User: How does this 69-residue minibinder sit on its target, a bacterial GIY-YIG domain-containing protein?

Target: MGYVYILSNEYRNVLYIGVTNNLQRRYQEHLSGAVDGFTKKYHVHCLLYYEQYNHIEEAIEREKQLKRWSRSKKEWLIKQINPEMVDLAEEWK

Starting design: MTEEEKQAIKDAIADMEYQQGVSKGLVRDEAEESPNDPKSKRIIAEYSKKYQELQIKIEALQQILKENQ

Predicted structure:
């Protein structure tokens, strides 16, 4: 099981693309600040988008693809399922 | 060094820190879920190496910024 996901900050001006085998656990780690680095430094914890794959390798390849996309193309993708750009994981809190 | 050159270095560091976060997350996930699986061992090895290589590059760039302040 693999997930590629997109996080953003409160203002939606920073996008972070990550990969995990357990999306809810990873989200909680981002929310609590237990993940050092970029997302903690830039306060990036809102889950705007995710995709599920049967194998982690598929999610890894998708992350590489999405990382190369322009910001506007990433926003277009997010808006296909989350037009209001709300935190999809609000109920997981 | 120009302010533009300093900013380009800072941007490169931020991008490498981004990539380190992705690599660290994958390593931690696979090590916790299925550490003995051959596929997981390959992912752990690959992304641990990537993390370390990025750390070397980040430290080198940080030193350049420090020497030119």
């Amino acid at each position: 099981m693999g997930y590629v996901y997109i996080l953003s900050n409160e203002y939606r001006n920073v996008l972070y693309i990550g990969v995990t085998n357990n999306l809810q656990r990873r989200y909680q780690e981002h929310l609590s600040g237990a993940v050092d680095g970029f997302t903690k430094k830039y306060h990036v914890h809102c889950l705007l988008y995710y995709e599920q794959y049967n194998h982690i390798e598929e999610a890894i390849e998708r992350e590489k693809q999405l990382k190369r996309w322009s910001r506007s193309k990433k926003e277009w993708l997010i808006k296909q399922i989350n037009p209001e750009m709300v935190d999809l994981a609000e109920e997981w809190k | 060094m120009t302010e533009e050159e300093k900013q380009a270095i800072k941007d490169a560091i931020a991008d490498m820190e981004y990539q380190q976060g992705v690599s660290k997350g994958l390593v931690r996930d696979e090590a916790e879920e299925s550490p003995n699986d051959p596929k997981s061992k390959r992912i752990i090895a690959e992304y641990s190496k990537k993390y370390q290589e990025l750390q070397i590059k980040i430290e080198a760039l940080q030193q350049i910024l420090k020497e030119n302040q």

Expert: Its first helix makes most of the contacts. Binder Tyr18 and Val22 rest against target Tyr16, binder Leu26 meets target Val19, Ile56 and Ile60, and binder Asp29 pairs with target Arg25 and Arg26. The second helix reaches target Glu57 and Ile60. All structures and effects on binding here come from computational prediction, not laboratory tests. Each variant is compared with the baseline, the best design so far.

User: Binder Gly21 only grazes target Tyr16. Does G21I lose or gain affinity?

Expert: It gains predicted affinity and becomes the baseline. Ile21 lies against target Asp36 and Phe38 and makes a backbone hydrogen bond with target Arg26. The pose shifts, and binder Glu32 pairs with target Arg25. Isoleucine probably fills space that glycine leaves empty.

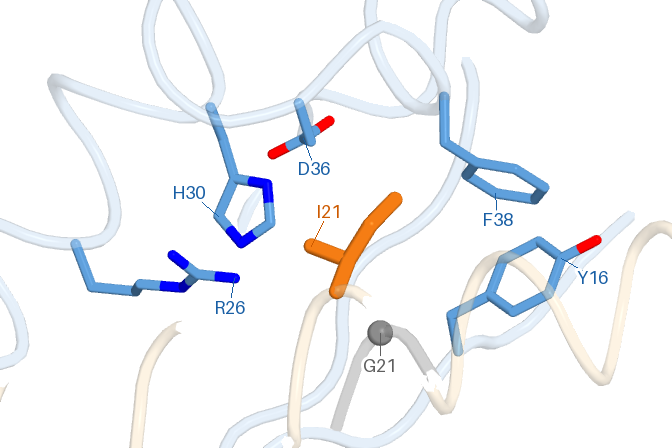
G21I is shown with the old residue in gray, the new in orange, and target residues including Tyr16, Asp36 and Phe38 in blue. These views use one predicted model apiece and draw its polar contacts as dashes; a bond that most other predictions lack is treated as absent in the text.

User: Binder Tyr18 touches target Tyr16, Ile17 and Phe38. Does Y18L strengthen the binder's hold?

Expert: Yes, predicted binding strengthens greatly, and this is the new baseline. Leu18 nestles against target Tyr16 and Val44, while binder Gln19 and Val22 gain contact with that tyrosine. A smaller nonpolar side chain may let the helix settle more snugly.

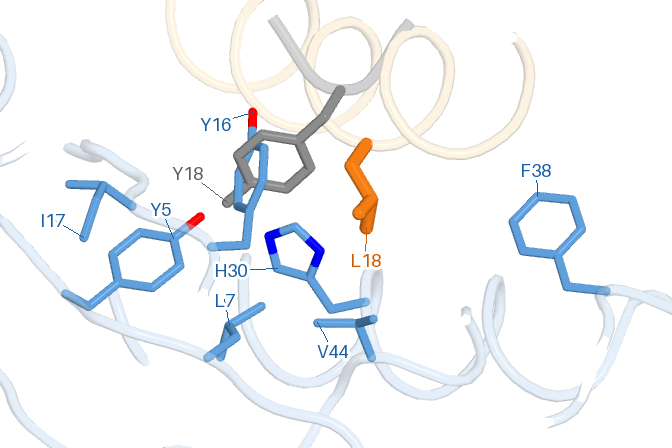
Y18L is shown with target Tyr16, Ile17, Phe38 and Val44.

User: Binder Glu17 brushes target Phe38, binder Leu26 touches target Val19, Thr20 and Ile56, and binder Glu32 pairs with target Arg25. Does E17D+L26F+E32K improve or worsen binding?

Expert: It worsens predicted binding sharply. No reliable pose emerges, so the new contacts are unknown. Phenylalanine could crowd its site and lysine could repel the arginine, but this variant cannot separate the causes.

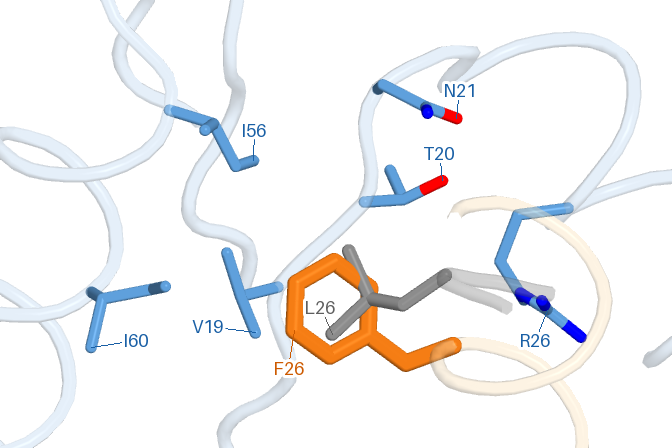
L26F is shown with target Val19, Thr20, Ile56 and Ile60.

User: Binder Ser23 has no lasting target contact. Is binding with S23K stronger or weaker?

Expert: Neither; it is predicted to be about equal, so the baseline stands. Lys23 comes near the similarly charged target Lys67, while binder Lys50 is no longer close to it. One repulsion may simply replace another.

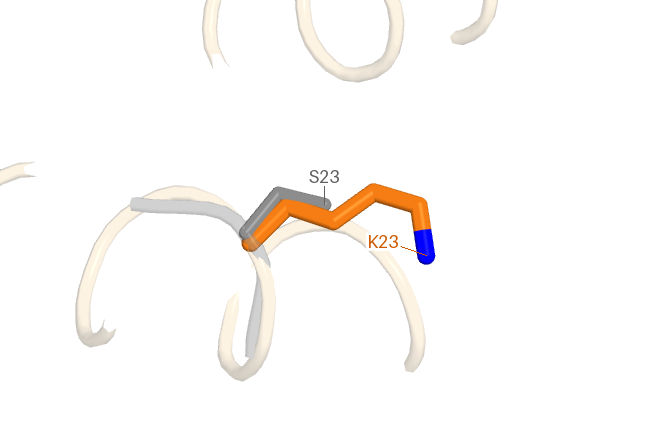
S23K is shown with no target residue near enough to draw.

User: Binder Arg28 forms a salt bridge with target Glu29, leans on target Arg25 and lies near target Arg26. Does R28Y lose or gain affinity?

Expert: It is predicted to lose a great deal, and the binder cannot be placed with confidence. Although arginine sits beside two positive charges, its salt bridge and packing apparently outweigh that cost. A rigid ring may also fit poorly.

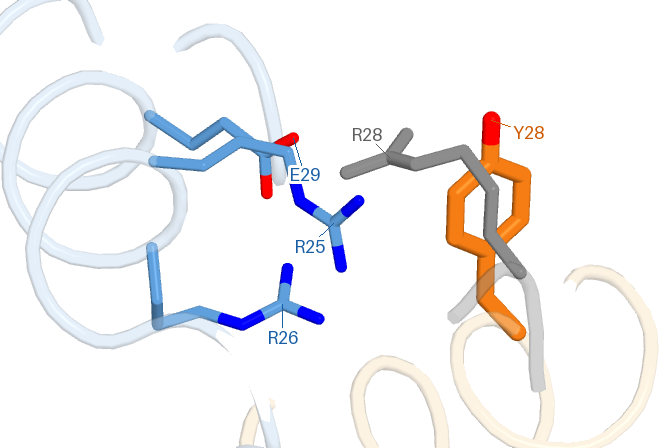
R28Y is shown with target Arg25, Arg26 and Glu29.

User: Binder Gln7 skims target Thr39, while binder Ser34 and Ile58 make no consistent target contact. Does Q7E+S34N+I58V strengthen the hold?

Expert: Yes, modelled binding strengthens, and all three substitutions enter the baseline. Glu7 forms a salt bridge with target Lys41 and a hydrogen bond with target Tyr42, which also gains a backbone hydrogen bond with binder Asp11. Asn34 in the loop and Val58 in the second helix stay off the interface. The glutamate offers a plausible explanation, but its effect is not isolated.

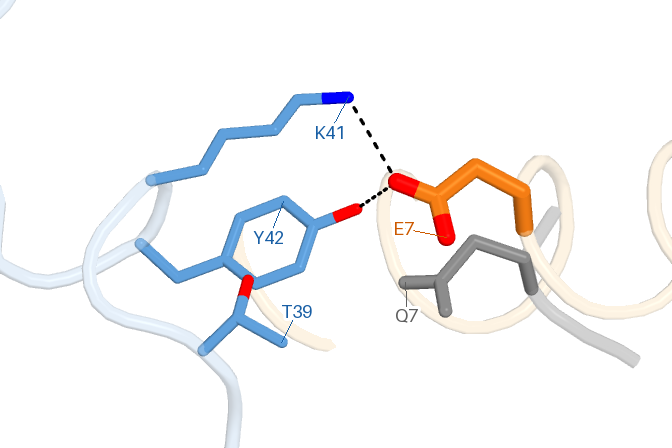
Q7E is shown with target Thr39, Lys41 and Tyr42.

User: Binder Arg28 pairs with target Glu29, binder Glu30 hydrogen-bonds to target Asn21, and binder Glu33 has no regular partner. Does R28Y+E30D+E33D improve or worsen binding?

Expert: It worsens predicted binding severely, leaving no trustworthy pose. R28Y alone does the same, so shortening the two acidic side chains evidently fails to rescue it.

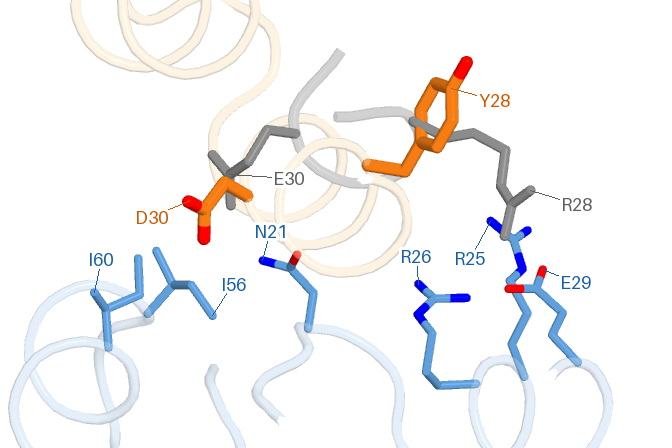
R28Y+E30D is overlaid on the baseline pose beside target Asn21, Arg25, Arg26 and Glu29.

User: Binder Glu7 bonds with target Lys41 and Tyr42, binder Glu17 grazes target Phe38, and binder Gln19 meets target Tyr16 through packing and a backbone hydrogen bond. Is binding with E7Y+E17V+Q19I stronger or weaker?

Expert: Much weaker, by the prediction. Tyr7 hardly reaches target Tyr42, Val17 has no stable contact, and Ile19 keeps the packing without the hydrogen bond. Lost polar interactions probably contribute, though no single substitution can be blamed.

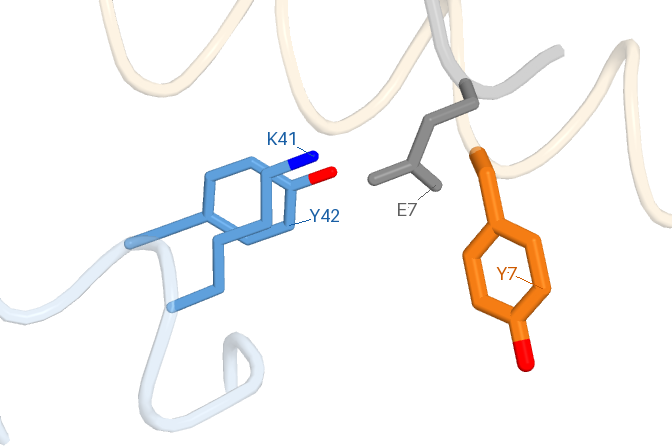
E7Y is shown with target Lys41 and Tyr42.

User: In the current baseline, binder Ile21 rests on target His30. Does I21E lose or gain affinity?

Expert: It loses much of its predicted affinity, and no dependable pose results. Partly burying a charge near target Glu29 and Asp36 is probably costly where a nonpolar side chain fits.

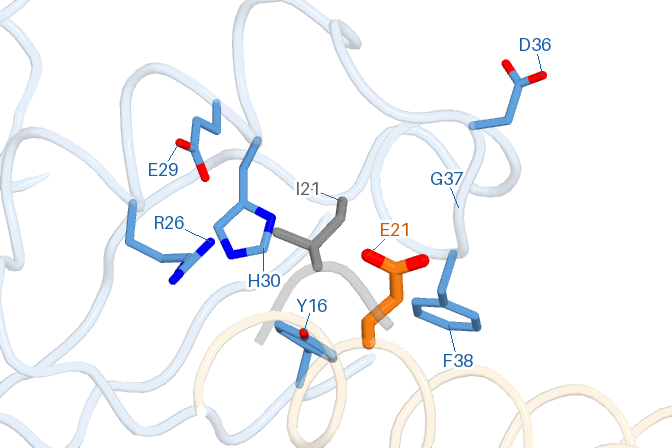
I21E is shown with target Glu29, His30, Asp36 and Phe38.

User: Binder Leu26 contacts target Val19, Thr20 and Ile56, while binder Arg28 and Lys39 pair with target Glu29 and Glu57, respectively. Does L26V+R28I+K39I strengthen the hold?

Expert: No, computed binding gets far weaker. Val26 reaches only target Ile56, Ile28 has no steady partner, and Ile39 touches target Glu57 without pairing charges. Thinner packing and lost salt bridges may both matter.

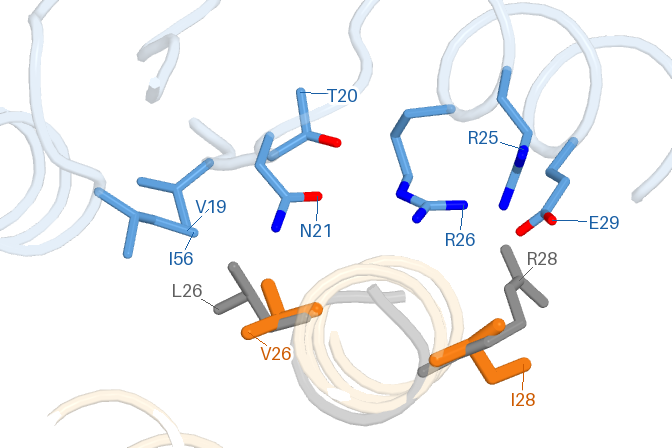
L26V+R28I is shown with target Val19, Arg25, Glu29 and Ile56.

User: Binder Glu32 makes a salt bridge with target Arg25. Does E32K alone improve or worsen binding?

Expert: It worsens predicted binding greatly. Lys32 finds no lasting contact, and farther along the helix binder Ile13 loses touch with target Phe38. Reversing the charge likely removes an anchor at the target's arginine patch.

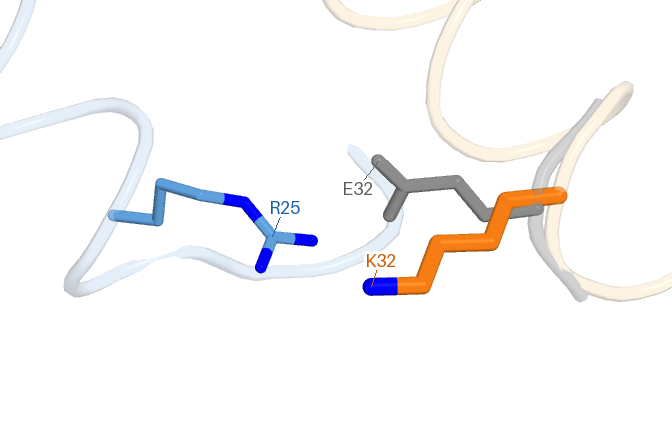
E32K is shown with target Arg25.

User: On the second helix, binder Lys39 lies against target Glu57 in a salt bridge. Is binding with K39E stronger or weaker?

Expert: Far weaker, as modelled. Glu39 stays against target Glu57, putting two negative charges together, and binder Leu26 loses target Val19 and Thr20. Repulsion plausibly disturbs the neighboring packing.

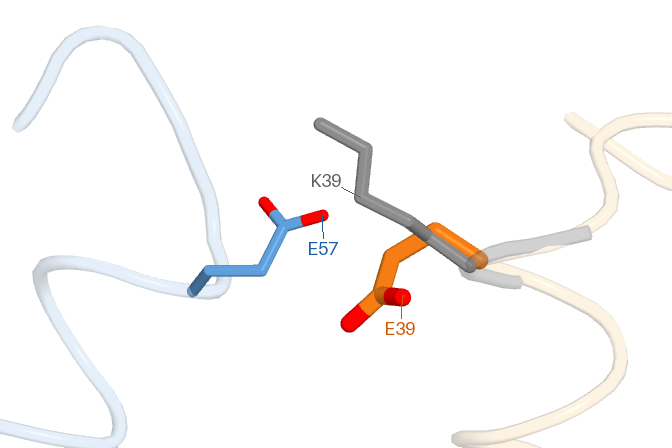
K39E is shown with target Glu57.

User: Binder Glu33, at the end of the first helix, has no persistent target contact. Does E33I lose or gain affinity?

Expert: Neither gain nor loss is predicted, and the baseline stays. Ile33 touches target Asn21, while binder Lys39 loses its packing against target Glu57. A contact at the polar rim may be worth little.

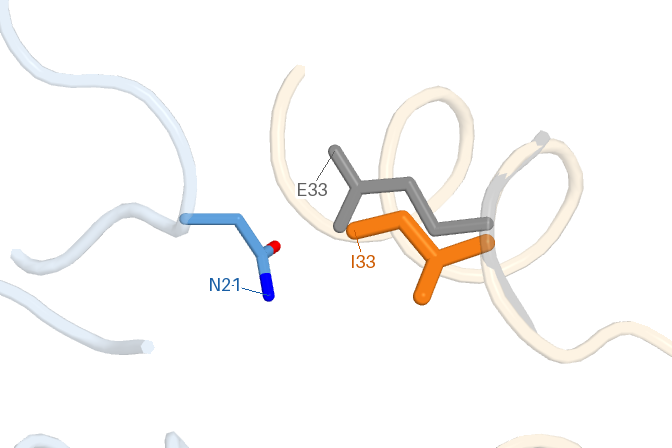
E33I is shown with target Asn21.

User: Binder Lys10 touches target Phe38 and Tyr42, binder Ala14 touches that same tyrosine, and binder Glu30 hydrogen-bonds to target Asn21. Does K10L+A14M+E30F strengthen the hold?

Expert: No, predicted binding stays roughly level, and the variant is not kept. Leu10 meets target Phe38, Met14 reaches target Val14, Tyr42 and Val44, and Phe30 covers target Asn21 and Ile56. However, binder Asp11 loses interactions with target Lys41 and Tyr42, so the added packing may be offset by polar losses.

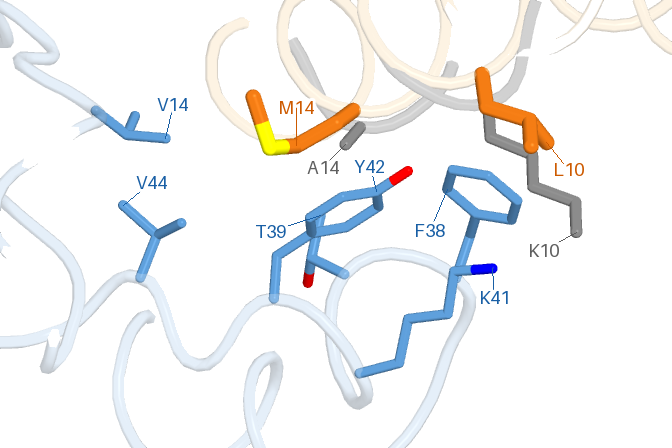
A14M+K10L is shown with target Val14, Phe38, Tyr42 and Val44.

User: Binder Ile43, on the second helix, sits against target Ile60. Does I43V improve or worsen binding?

Expert: It worsens computed binding by a wide margin. Val43 still touches target Ile60, though binder Leu26 loses target Val19. The missing methyl group may support that nonpolar cluster, but the contacts do not fully explain so large an effect.

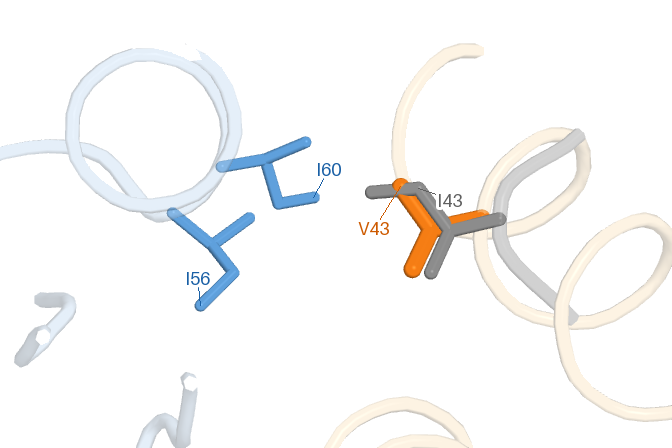
I43V is shown with target Ile56 and Ile60.

User: Binder Asp11 bonds with target Lys41 and Tyr42, binder Asp29 pairs with target Arg25 and Arg26, and binder Tyr47 rests on target Ile60. Is binding with D11L+D29L+Y47L stronger or weaker?

Expert: It is predicted to be much weaker, with no convincing placement. Leucine cannot replace either aspartate's salt bridges, which is a likely cause, although the three effects are entangled.

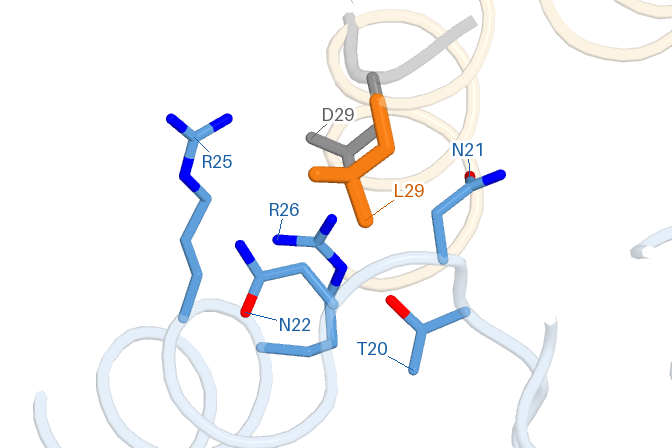
D29L is overlaid on the baseline pose beside target Asn21, Arg25 and Arg26.

User: Besides pairing with those arginines, binder Asp29 touches target Asn21. Does D29Y alone lose or gain affinity?

Expert: It loses heavily in predicted affinity, and the pose is uncertain. A compact negative side chain seems to suit the paired arginines far better than a bulky neutral ring.

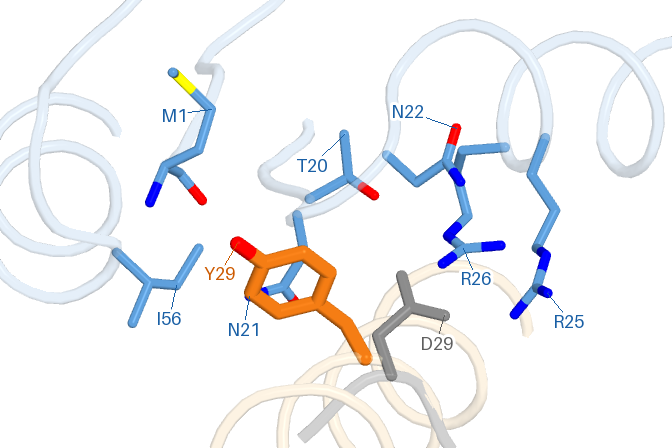
D29Y is overlaid on the baseline pose beside target Thr20, Asn21, Arg25 and Arg26.

User: Binder Leu18 lies against target Tyr16 and Val44. Does L18W strengthen the hold?

Expert: No, predicted binding gets weaker. Trp18 spreads over target Tyr5, Leu7, Tyr16, Ile17, His30 and Phe38, and hydrogen-bonds to the backbone of that isoleucine. Yet binder Glu7 and Asp11 both lose their salt bridges with target Lys41. The large ring may gain local contact at the expense of the helix's overall fit, consistent with leucine also outperforming tyrosine.

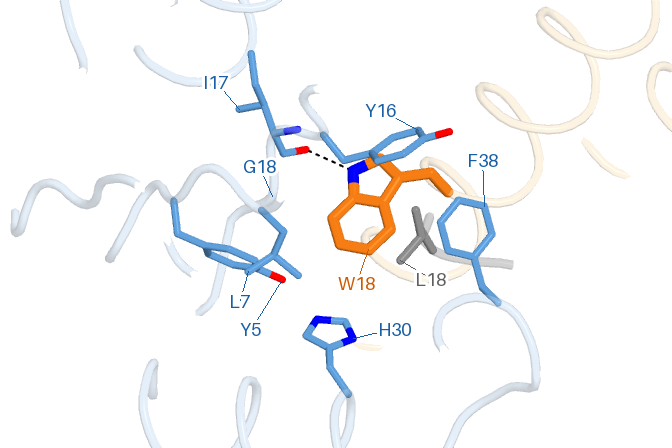
L18W is shown with target Tyr5, Leu7, Tyr16, Ile17, His30 and Phe38.

User: Binder Arg28 engages target Arg25 and Glu29, binder Glu30 bonds with target Asn21, and binder Glu33 lacks a steady partner. Does R28Q+E30I+E33D improve or worsen binding?

Expert: It worsens expected binding substantially. Gln28 and Ile30 only brush the former partners, Asp33 remains unengaged, and binder Glu7 loses its salt bridge with target Lys41. Losing the arginine is a plausible cause, given the other variants at that position, but it is not isolated here.

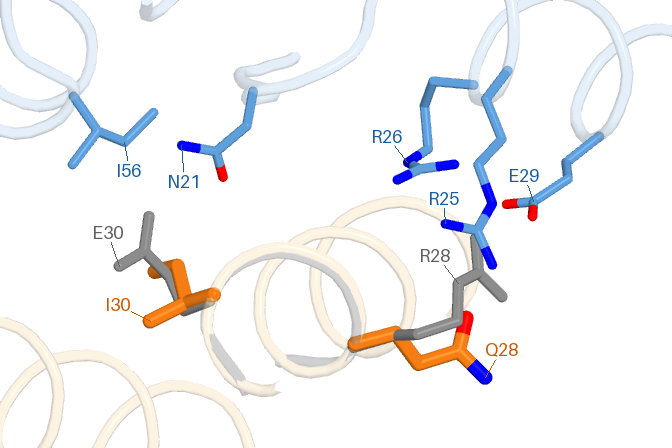
R28Q+E30I is shown with target Asn21, Arg25 and Glu29.

User: Which design is best overall?

Expert: The baseline carrying Q7E+Y18L+G21I+S34N+I58V. It is predicted to bind far better than the starting design, with a confidently modelled interface.

Final design: MTEEEKEAIKDAIADMELQQIVSKGLVRDEAEENPNDPKSKRIIAEYSKKYQELQIKVEALQQILKENQ

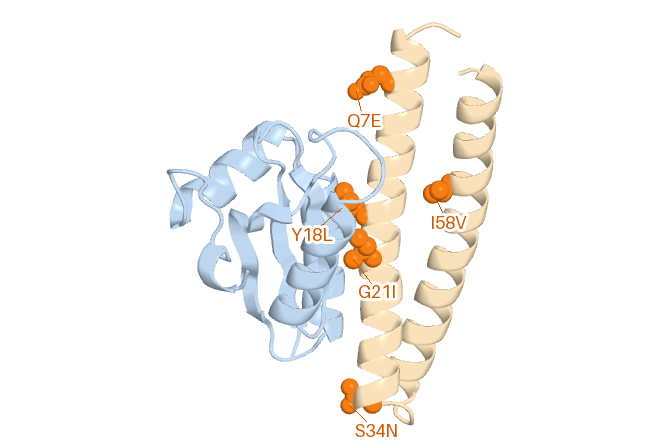
The whole final complex is shown with the target pale blue, the binder pale orange, and the side chains that differ from the start as orange spheres.

User: What does this target want from a binder?

Expert: The predictions favor a helix with a medium-sized aliphatic center: binder Leu18 against target Tyr16 and Val44, and binder Ile21 against target His30. They also favor keeping binder Leu26 and Ile43 on the patch formed by target Val19, Ile56 and Ile60, although Leu26 is changed only in combinations.

Around that center, they favor matched charges. Binder Asp29 and Glu32 face the target's Arg25 and Arg26 patch, binder Arg28 pairs with target Glu29, and binder Lys39 pairs with target Glu57. Acidic residues at binder positions 7 and 11 appear to suit target Lys41 and Tyr42, again on evidence from combined substitutions.

On the binder, the predictions argue against aromatic rings at 18, 28 and 29, a negative charge at 21, charge reversal at 32 or 39, and shortening Ile43. Positions 23 and 33 look more tolerant. Extra packing brings no predicted benefit in the variants where it comes with the loss of existing salt bridges.